The starting design is a nanobody (VHH) of 115 residues, modelled against YjqA, an uncharacterized protein from Bacillus subtilis. It has no well-defined seat on the target, so none of its contacts can be assigned reliably. All structures and changes in binding here come from computation, not experiment.

Target sequence: MGFIDGLLGNASTLSTAAVQEELAHILLEGEKVEAAFKLVRDLIVFTDKRLILVDKQGITGKKTEFQSIPYKSISRFSVETAGRFDLDSELKIWISGAELPAVSKQFKKDESIYDIQKVLAAVCM

Starting nanobody: QLQLVESGGGLVQAGGSMRLSCAASRNIRFDTMGWHRQAPGKQRELVAKIWLVLTDYADSVKGRFTISRDNTKNTVYLQMNSLKVEDTAVYYCAAYDSSGDVDYWGQGTQVTVSS

Backbone model:
């Protein structure tokens, strides 16, 4: 069981056991899902080895992209909080050598973006 | 394989503080680690867990206990403050597998809180 399941009661936070099963065909043997966060249609998954972005594409969501980002390849990340007139926060992640963000994701007003930022800081430092 | 060795237990007066240490035999930076305890006549219960910077605590210890770690020493700590007699137990360090079950236990260290 992943760590974050028991703490948050946050609608944006997912059961790591459920995510572990959903991603079984992507995960290495012995690879552990440690935290998972749900966006509108996407998942942000932290394992003991890498960051996995699950992007559900198409109108029906039948196409799924799995983007694996080694923690060492993350060069910079930013969080833009919701302003007075903005409802959403934004997370951006860059990988080494890229001019544009490899990841740009919108969040609703939700405390999980700060947990994600803290995890990113911990895995990158 | 992973070996976990607890230290720092002993006798302490109620209201006092104590810090437990758990030394791991390998790098545990990305591992989920935790502390459990077993009081006489009771089942072993989760006390605290840590993964990277994320922590979780049993309700009975929130605000009094702090789990932390030092990755340079491959060591996990449990700082126990405002100790109560009911905190008396054997404290076990744990590392978890991908299913969320404990994969490795330490030998345990006795903590005794006297009134």
């Amino acid at each position: 069981m992943g760590f974050i399941d028991g703490l948050l009661g946050n609608a944006s936070t997912l059961s790591t056991a459920a995510v572990q099963e959903e991603l079984a065909h992507i995960l290495l043997e012995g690879e552990k899902v440690e935290a998972a966060f749900k966006l509108v249609r996407d998942l942000i998954v932290f394992t003991d080895k890498r960051l996995i972005l699950v992007d559900k594409q198409g109108i029906t969501g039948k196409k799924t992209e799995f983007q694996s980002i080694p923690y060492k390849s993350i060069s910079r990340f930013s969080v833009e909080t919701a302003g007075r007139f903005d409802l959403d926060s934004e997370l951006k992640i860059w990988i080494s050598g890229a001019e544009l963000p490899a990841v740009s994701k919108q969040f609703k007003k939700d405390e999980s973006i700060y947990d994600i930022q803290k995890v990113l800081a911990a895995v990158c430092m | 394989q992973l070996q976990l060795v607890e230290s720092g237990g002993g006798l302490v007066q109620a209201g006092g503080s104590m810090r437990l240490s758990c030394a791991a035999s390998r790098n545990i930076r990305f591992d989920t680690m935790g502390w459990h305890r077993q009081a006489p006549g009771k089942q072993r219960e989760l006390v605290a867990k840590i993964w990277l910077v994320l922590t979780d605590y049993a309700d009975s210890v929130k605000g009094r206990f702090t789990i932390s770690r030092d990755n340079t020493k491959n060591t996990v700590y449990l700082q126990m403050n405002s100790l109560k007699v009911e905190d008396t137990a054997v404290y076990y360090c744990a590392a978890y597998d991908s299913s969320g079950d404990v994969d490795y236990w330490g030998q345990g260290t006795q903590v005794t809180v006297s009134s």

Numbering runs sequentially along each chain, not by an antibody scheme. Every swap is made in the binder, and each round is compared with the incumbent, the best design so far.

## Round 1: CDR2 and CDR3

Neither D56 in CDR2 nor S98 in CDR3 has a known target partner. What does D56K/S98Y do?

Result: Predicted affinity stays just as poor, and the starting design remains the incumbent. Reversing a charge and adding an aromatic ring leave the nanobody's placement unresolved.

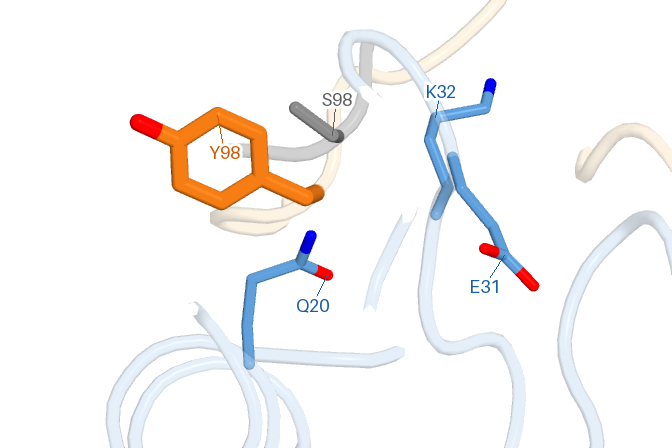
S98Y is shown with target Q20, E31 and K32, with the old side chain gray, the new one orange and target residues blue. Here and below, any dashes link polar atoms that lie close in one sampled model; the description keeps to bonds found in a majority of the models.

## Round 2: Position 52

L52 in CDR2 has no assignable contacts. How does the shorter, beta-branched side chain of L52V fare?

Result: Predicted affinity increases slightly, and L52V is carried forward. The binding orientation is still uncertain, so no contact explains the gain.

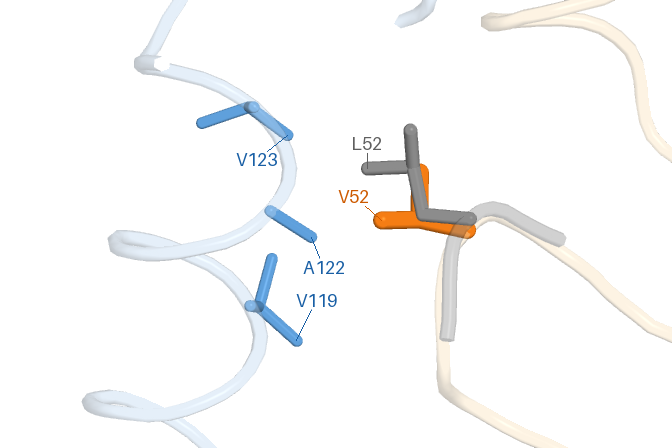
L52V appears with target V119, A122 and V123.

## Round 3: Position 32

T32 is a small polar residue in CDR1 with no established partner. What happens when T32L makes it larger and hydrophobic?

Result: There is little change in predicted affinity, and T32 stays. The leucine rests against target F3, but this nonpolar contact brings no clear benefit.

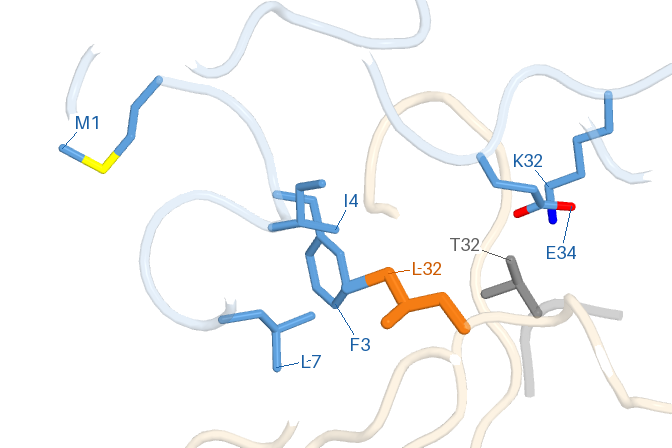
T32L is drawn with target M1, F3, I4, L7, K32 and E34.

## Round 4: Position 30

What F30 in CDR1 touches is unresolved. Does enlarging its ring system with F30W matter?

Result: Predicted affinity holds about level, so the swap is dropped. The tryptophan variant has no reliable placement either.

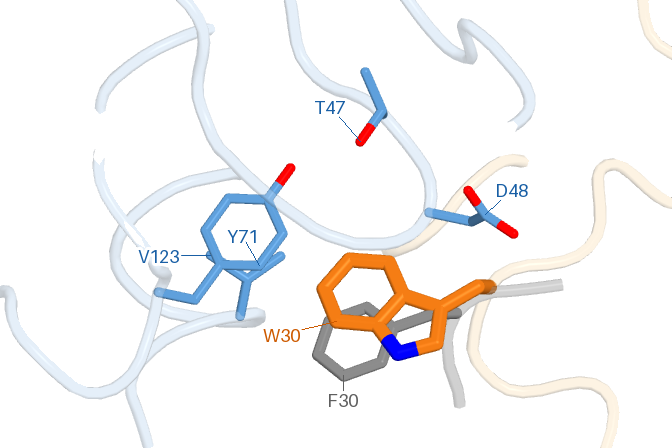
F30W is shown with target T47, D48, Y71 and V123.

## Round 5: Position 96

Y96 in CDR3 has no defined contacts. What follows when Y96W trades its phenol for a bulkier indole?

Result: The incumbent stays, as predicted affinity hardly moves. The larger ring does not settle how the nanobody sits.

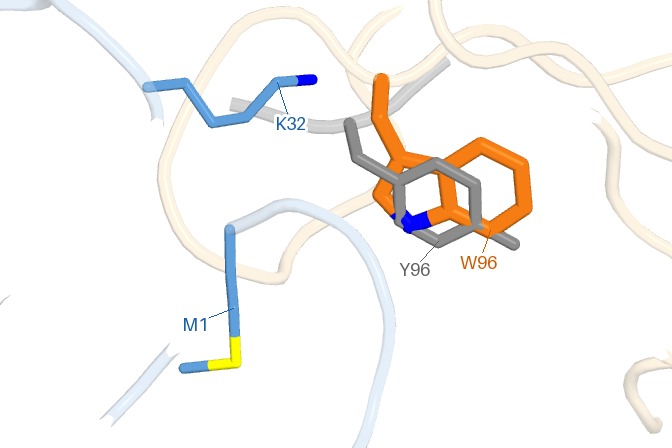
Y96W appears with target M1 and K32.

## Round 6: Position 96 again

Y96F removes only the hydroxyl from the same tyrosine, whose partners remain unknown. What is the effect?

Result: Predicted affinity is essentially unchanged, and Y96 is kept. With the complex still ill-defined, this says little about the hydroxyl's role.

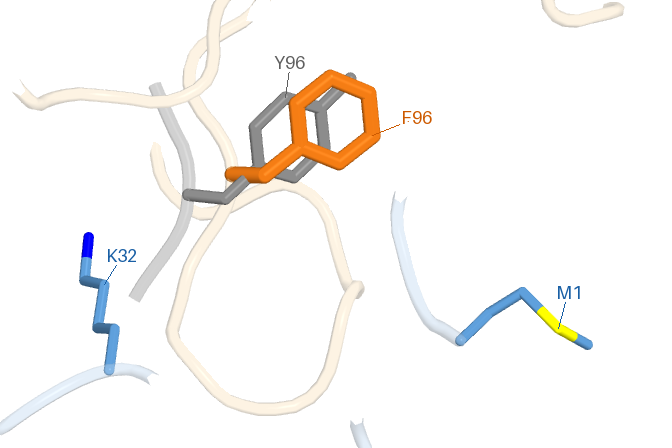
Y96F is drawn with target M1 and K32.

## Round 7: Position 29

R29 in CDR1 has no identifiable partner. How does the design respond when R29Y replaces its flexible, positive side chain with a neutral aromatic one?

Result: Predicted affinity decreases, and the swap is rejected. Charge or flexibility may be useful here, though there is no dependable geometry to confirm either.

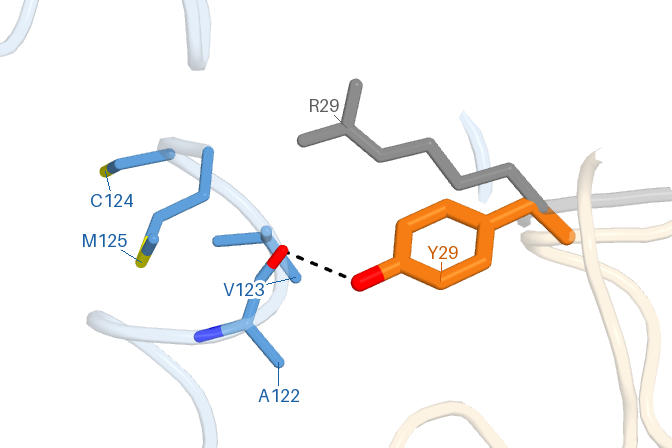
R29Y is shown with target A122, V123, C124 and M125.

## Round 8: Position 56

D56 in CDR2 still lacks assignable contacts. What comes of making it hydrophobic with D56I?

Result: Predicted affinity stays about the same, and D56 remains. The isoleucine lies against target F3, G6 and L7, a chemically reasonable match that yields no net advantage.

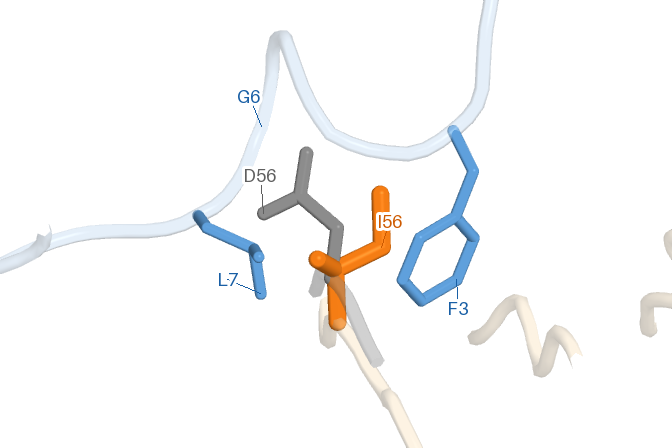
D56I appears with target F3, G6 and L7.

## Round 9: CDR1 and CDR3

T32P/G100D puts a rigid proline in CDR1 and an acid in CDR3, replacing residues with no known partners. Where does predicted affinity go?

Result: It remains roughly where it was, and the pair is not adopted. The nanobody is still not reliably placed, and the effects of the two swaps cannot be separated.

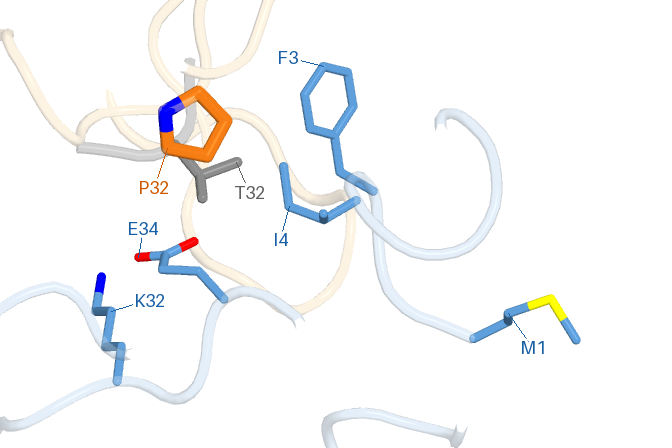
T32P is drawn with target M1, F3, I4, K32 and E34.

## Round 10: Position 100

G100 in CDR3 has neither a side chain nor a defined contact. What does the long, nonpolar side chain of G100M do?

Result: No appreciable shift in predicted affinity follows, and the incumbent stands. The methionine finds no partner that can be trusted.

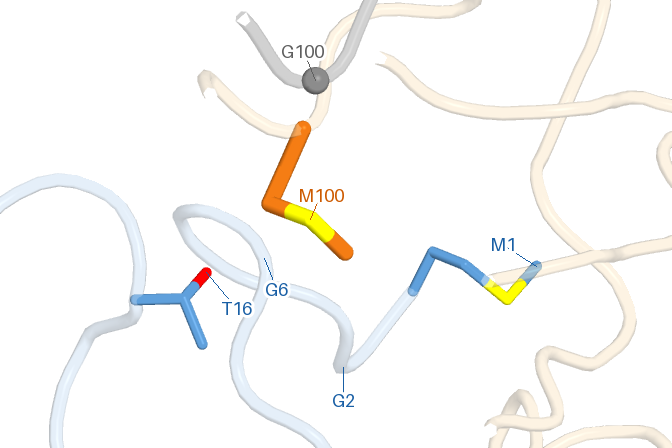
G100M is shown with target M1, G2, G6 and T16.

## Round 11: Two swaps in CDR1

R29K/T32S keeps a positive charge and a hydroxyl but carries each on a smaller side chain. Neither old residue has established contacts. How does the pair fare?

Result: Predicted affinity increases, and both swaps join L52V in the incumbent. The nanobody now has a defined placement, with its K29 grazing target A122, V123 and M125 and its S32 just reaching target E34. Slimmer side chains may let CDR1 fit more easily, but these light contacts explain little, and neither swap can be credited alone.

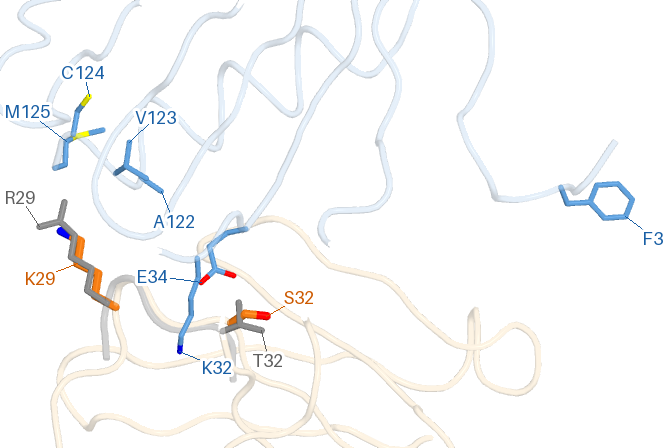
R29K/T32S appears with target F3, K32, E34, A122, V123, C124 and M125.

## Round 12: Position 30 again

In the incumbent, F30 of CDR1 nestles against target D48, Y71 and V123. What happens when F30G removes its side chain?

Result: A decrease in predicted affinity keeps F30 in place. The variant loses its defined placement, suggesting that the ring anchors CDR1 on target Y71 and V123. Glycine may also loosen the loop.

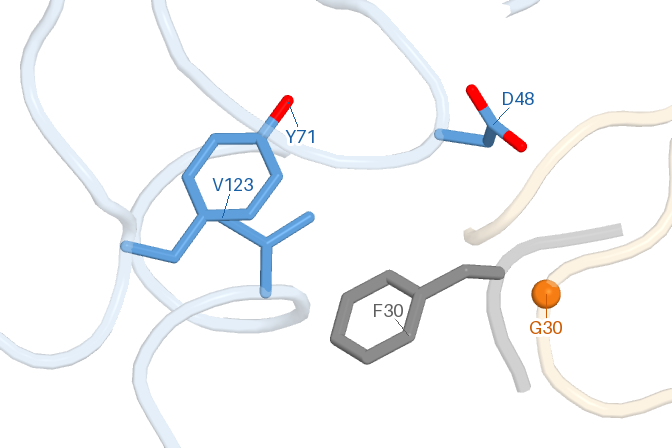
F30G is drawn with target D48, Y71 and V123.

## Round 13: Positions 52 and 98

V52 in CDR2 lies against target A122 and V123, while S98 in CDR3 meets target G30 and K32. What does lengthening both with V52M/S98Q do?

Result: Predicted affinity is about the same, and neither swap is kept. Both new residues retain the old partners, and binder Q98 adds a hydrogen bond to the backbone of target G30. The cost of ordering longer side chains may offset that bond.

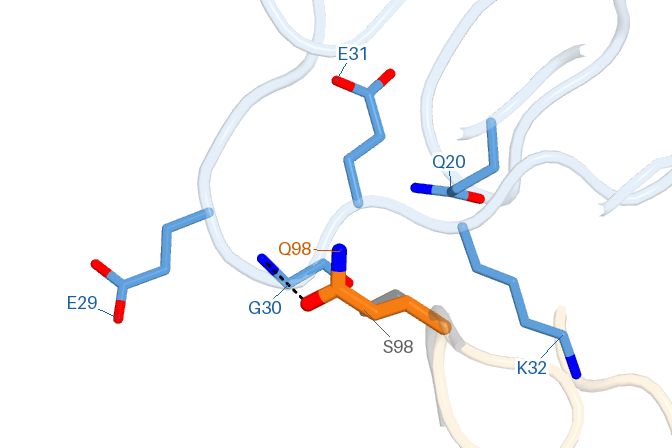
S98Q is shown with target Q20, E29, G30, E31 and K32.

## Round 14: Position 100 again

G100 in CDR3 makes no consistent contact with the target. What is the effect of G100D alone on the present incumbent?

Result: Predicted affinity increases, and G100D is carried forward. The aspartate forms a salt bridge with target K32, rests on target M1 and hydrogen-bonds to that residue's backbone. Binder framework residue L46 also gains contact with target M1. A short acid probably ties CDR3 to the lysine and the target's N-terminus. The same swap brings no gain in round 9, perhaps because it comes with T32P there and lacks R29K/T32S.

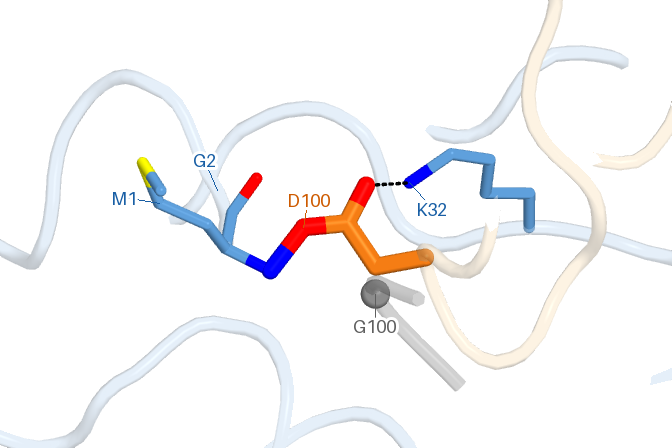
G100D appears with target M1, G2 and K32.

## Round 15: Position 55

T55 in CDR2 only brushes target F3. Does the longer polar side chain of T55Q change anything?

Result: Predicted affinity shows no real change, so T55 stays. The glutamine skims target I4 and L7, while binder D56 picks up target I4 and binder D100 picks up target G2. However, binder K49 and W51 lose their packing with target F3, and binder V53 with target V119. These gains and losses plausibly cancel.

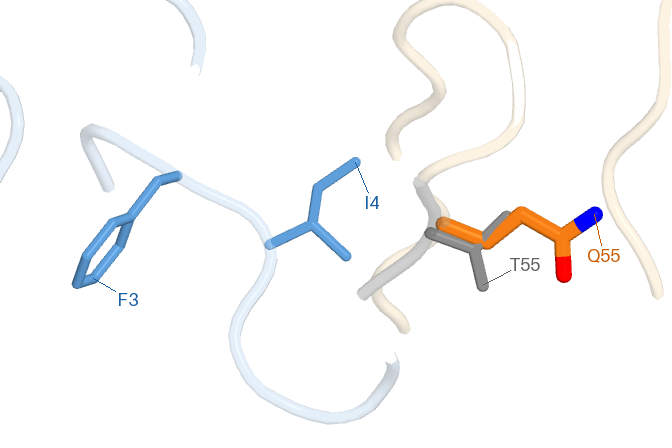
T55Q is drawn with target F3 and I4.

## Round 16: CDR1 and CDR2

S32 in CDR1 now hydrogen-bonds to target E34, and V53 in CDR2 sits against the helical target residues K118, V119 and A122. What follows from S32E/V53Y?

Result: Predicted affinity decreases sharply, and the pair is discarded. The nanobody no longer has a reliable placement. Glutamate may repel target E34, and tyrosine may be too bulky against the helix, but either or both could be responsible.

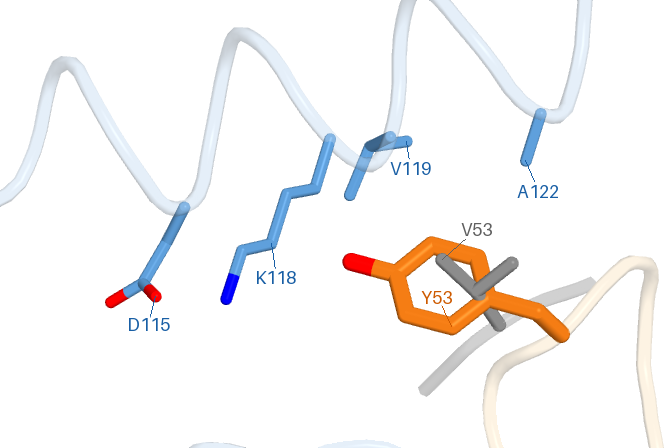
V53Y is shown with target D115, K118, V119 and A122.

## Round 17: Position 50

I50 in CDR2 makes only glancing contact with target F3. How does trimming one carbon with I50V turn out?

Result: Predicted affinity probably decreases, and I50 is retained. The valine still grazes target F3, and binder L54 gains contact with target G6, so the contacts do not account for a loss.

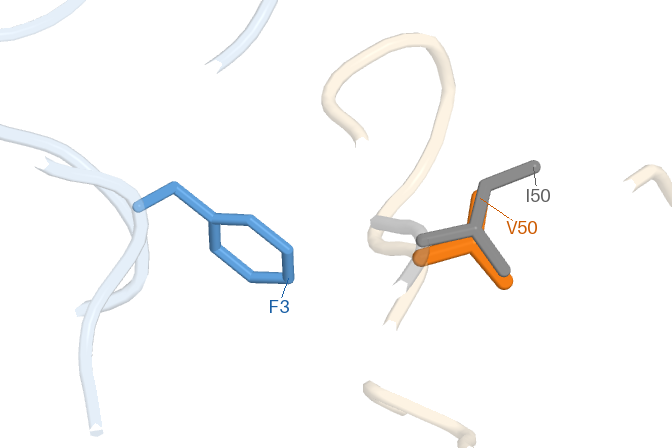
I50V appears with target F3.

## Round 18: Side-chain length at position 100

D100 in CDR3 pairs with target K32 and engages target M1 through packing and a backbone hydrogen bond. What happens when D100E extends the acid by one methylene?

Result: There is a large decrease in predicted affinity, and D100 stays. Glutamate keeps those interactions and adds a hydrogen bond to the backbone of target G2. Elsewhere, binder S32 switches its hydrogen bond from target E34 to target K32, binder F30 loses target D48, and binder L46 loses target M1. The extra length may shift the nanobody, preserving local contacts at the expense of others.

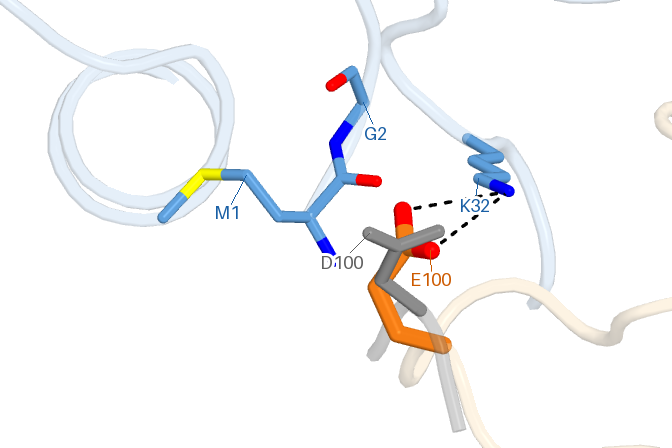
D100E is drawn with target M1, G2 and K32.

## The resulting design

The best design overall is the incumbent from round 14, carrying R29K/T32S/L52V/G100D. Its predicted affinity is far higher than that of the start, and its interface is modelled with moderate confidence.

Final nanobody: QLQLVESGGGLVQAGGSMRLSCAASRNIKFDSMGWHRQAPGKQRELVAKIWVVLTDYADSVKGRFTISRDNTKNTVYLQMNSLKVEDTAVYYCAAYDSSDDVDYWGQGTQVTVSS

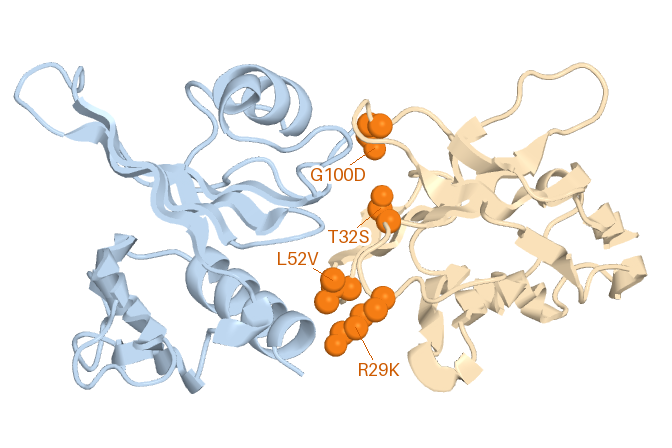
The whole final complex shows the target in pale blue and the binder in pale orange, with side chains that differ from the start as orange spheres.

## What YjqA wants from a binder

The predictions favor a largely hydrophobic core. Binder F30 supplies an aromatic ring against target D48, Y71 and V123. Binder W51, never swapped, spans target F3, E34, F46, V119 and V123. The aliphatic binder residues V52, V53 and L54 cover the target's helical surface from K118 to V123, while binder K49, L54 and D56 meet target F3.

Around this core, they favor polar groups of suitable reach. Binder K29 hydrogen-bonds to the backbone of target M125, and the small hydroxyl side chain of binder S32 to target E34, although their benefit is seen only as a pair. Binder position 100 is best served by a short acid linking target K32 and M1.

The predictions argue against stripping the ring from binder position 30, placing tyrosine at 29, combining glutamate at 32 with tyrosine at 53, lengthening the acid at 100 and, less certainly, shortening I50. Added hydrophobic contacts or hydrogen bonds are not enough in themselves: the favored side chains suit their own partners while leaving the rest of the interface intact.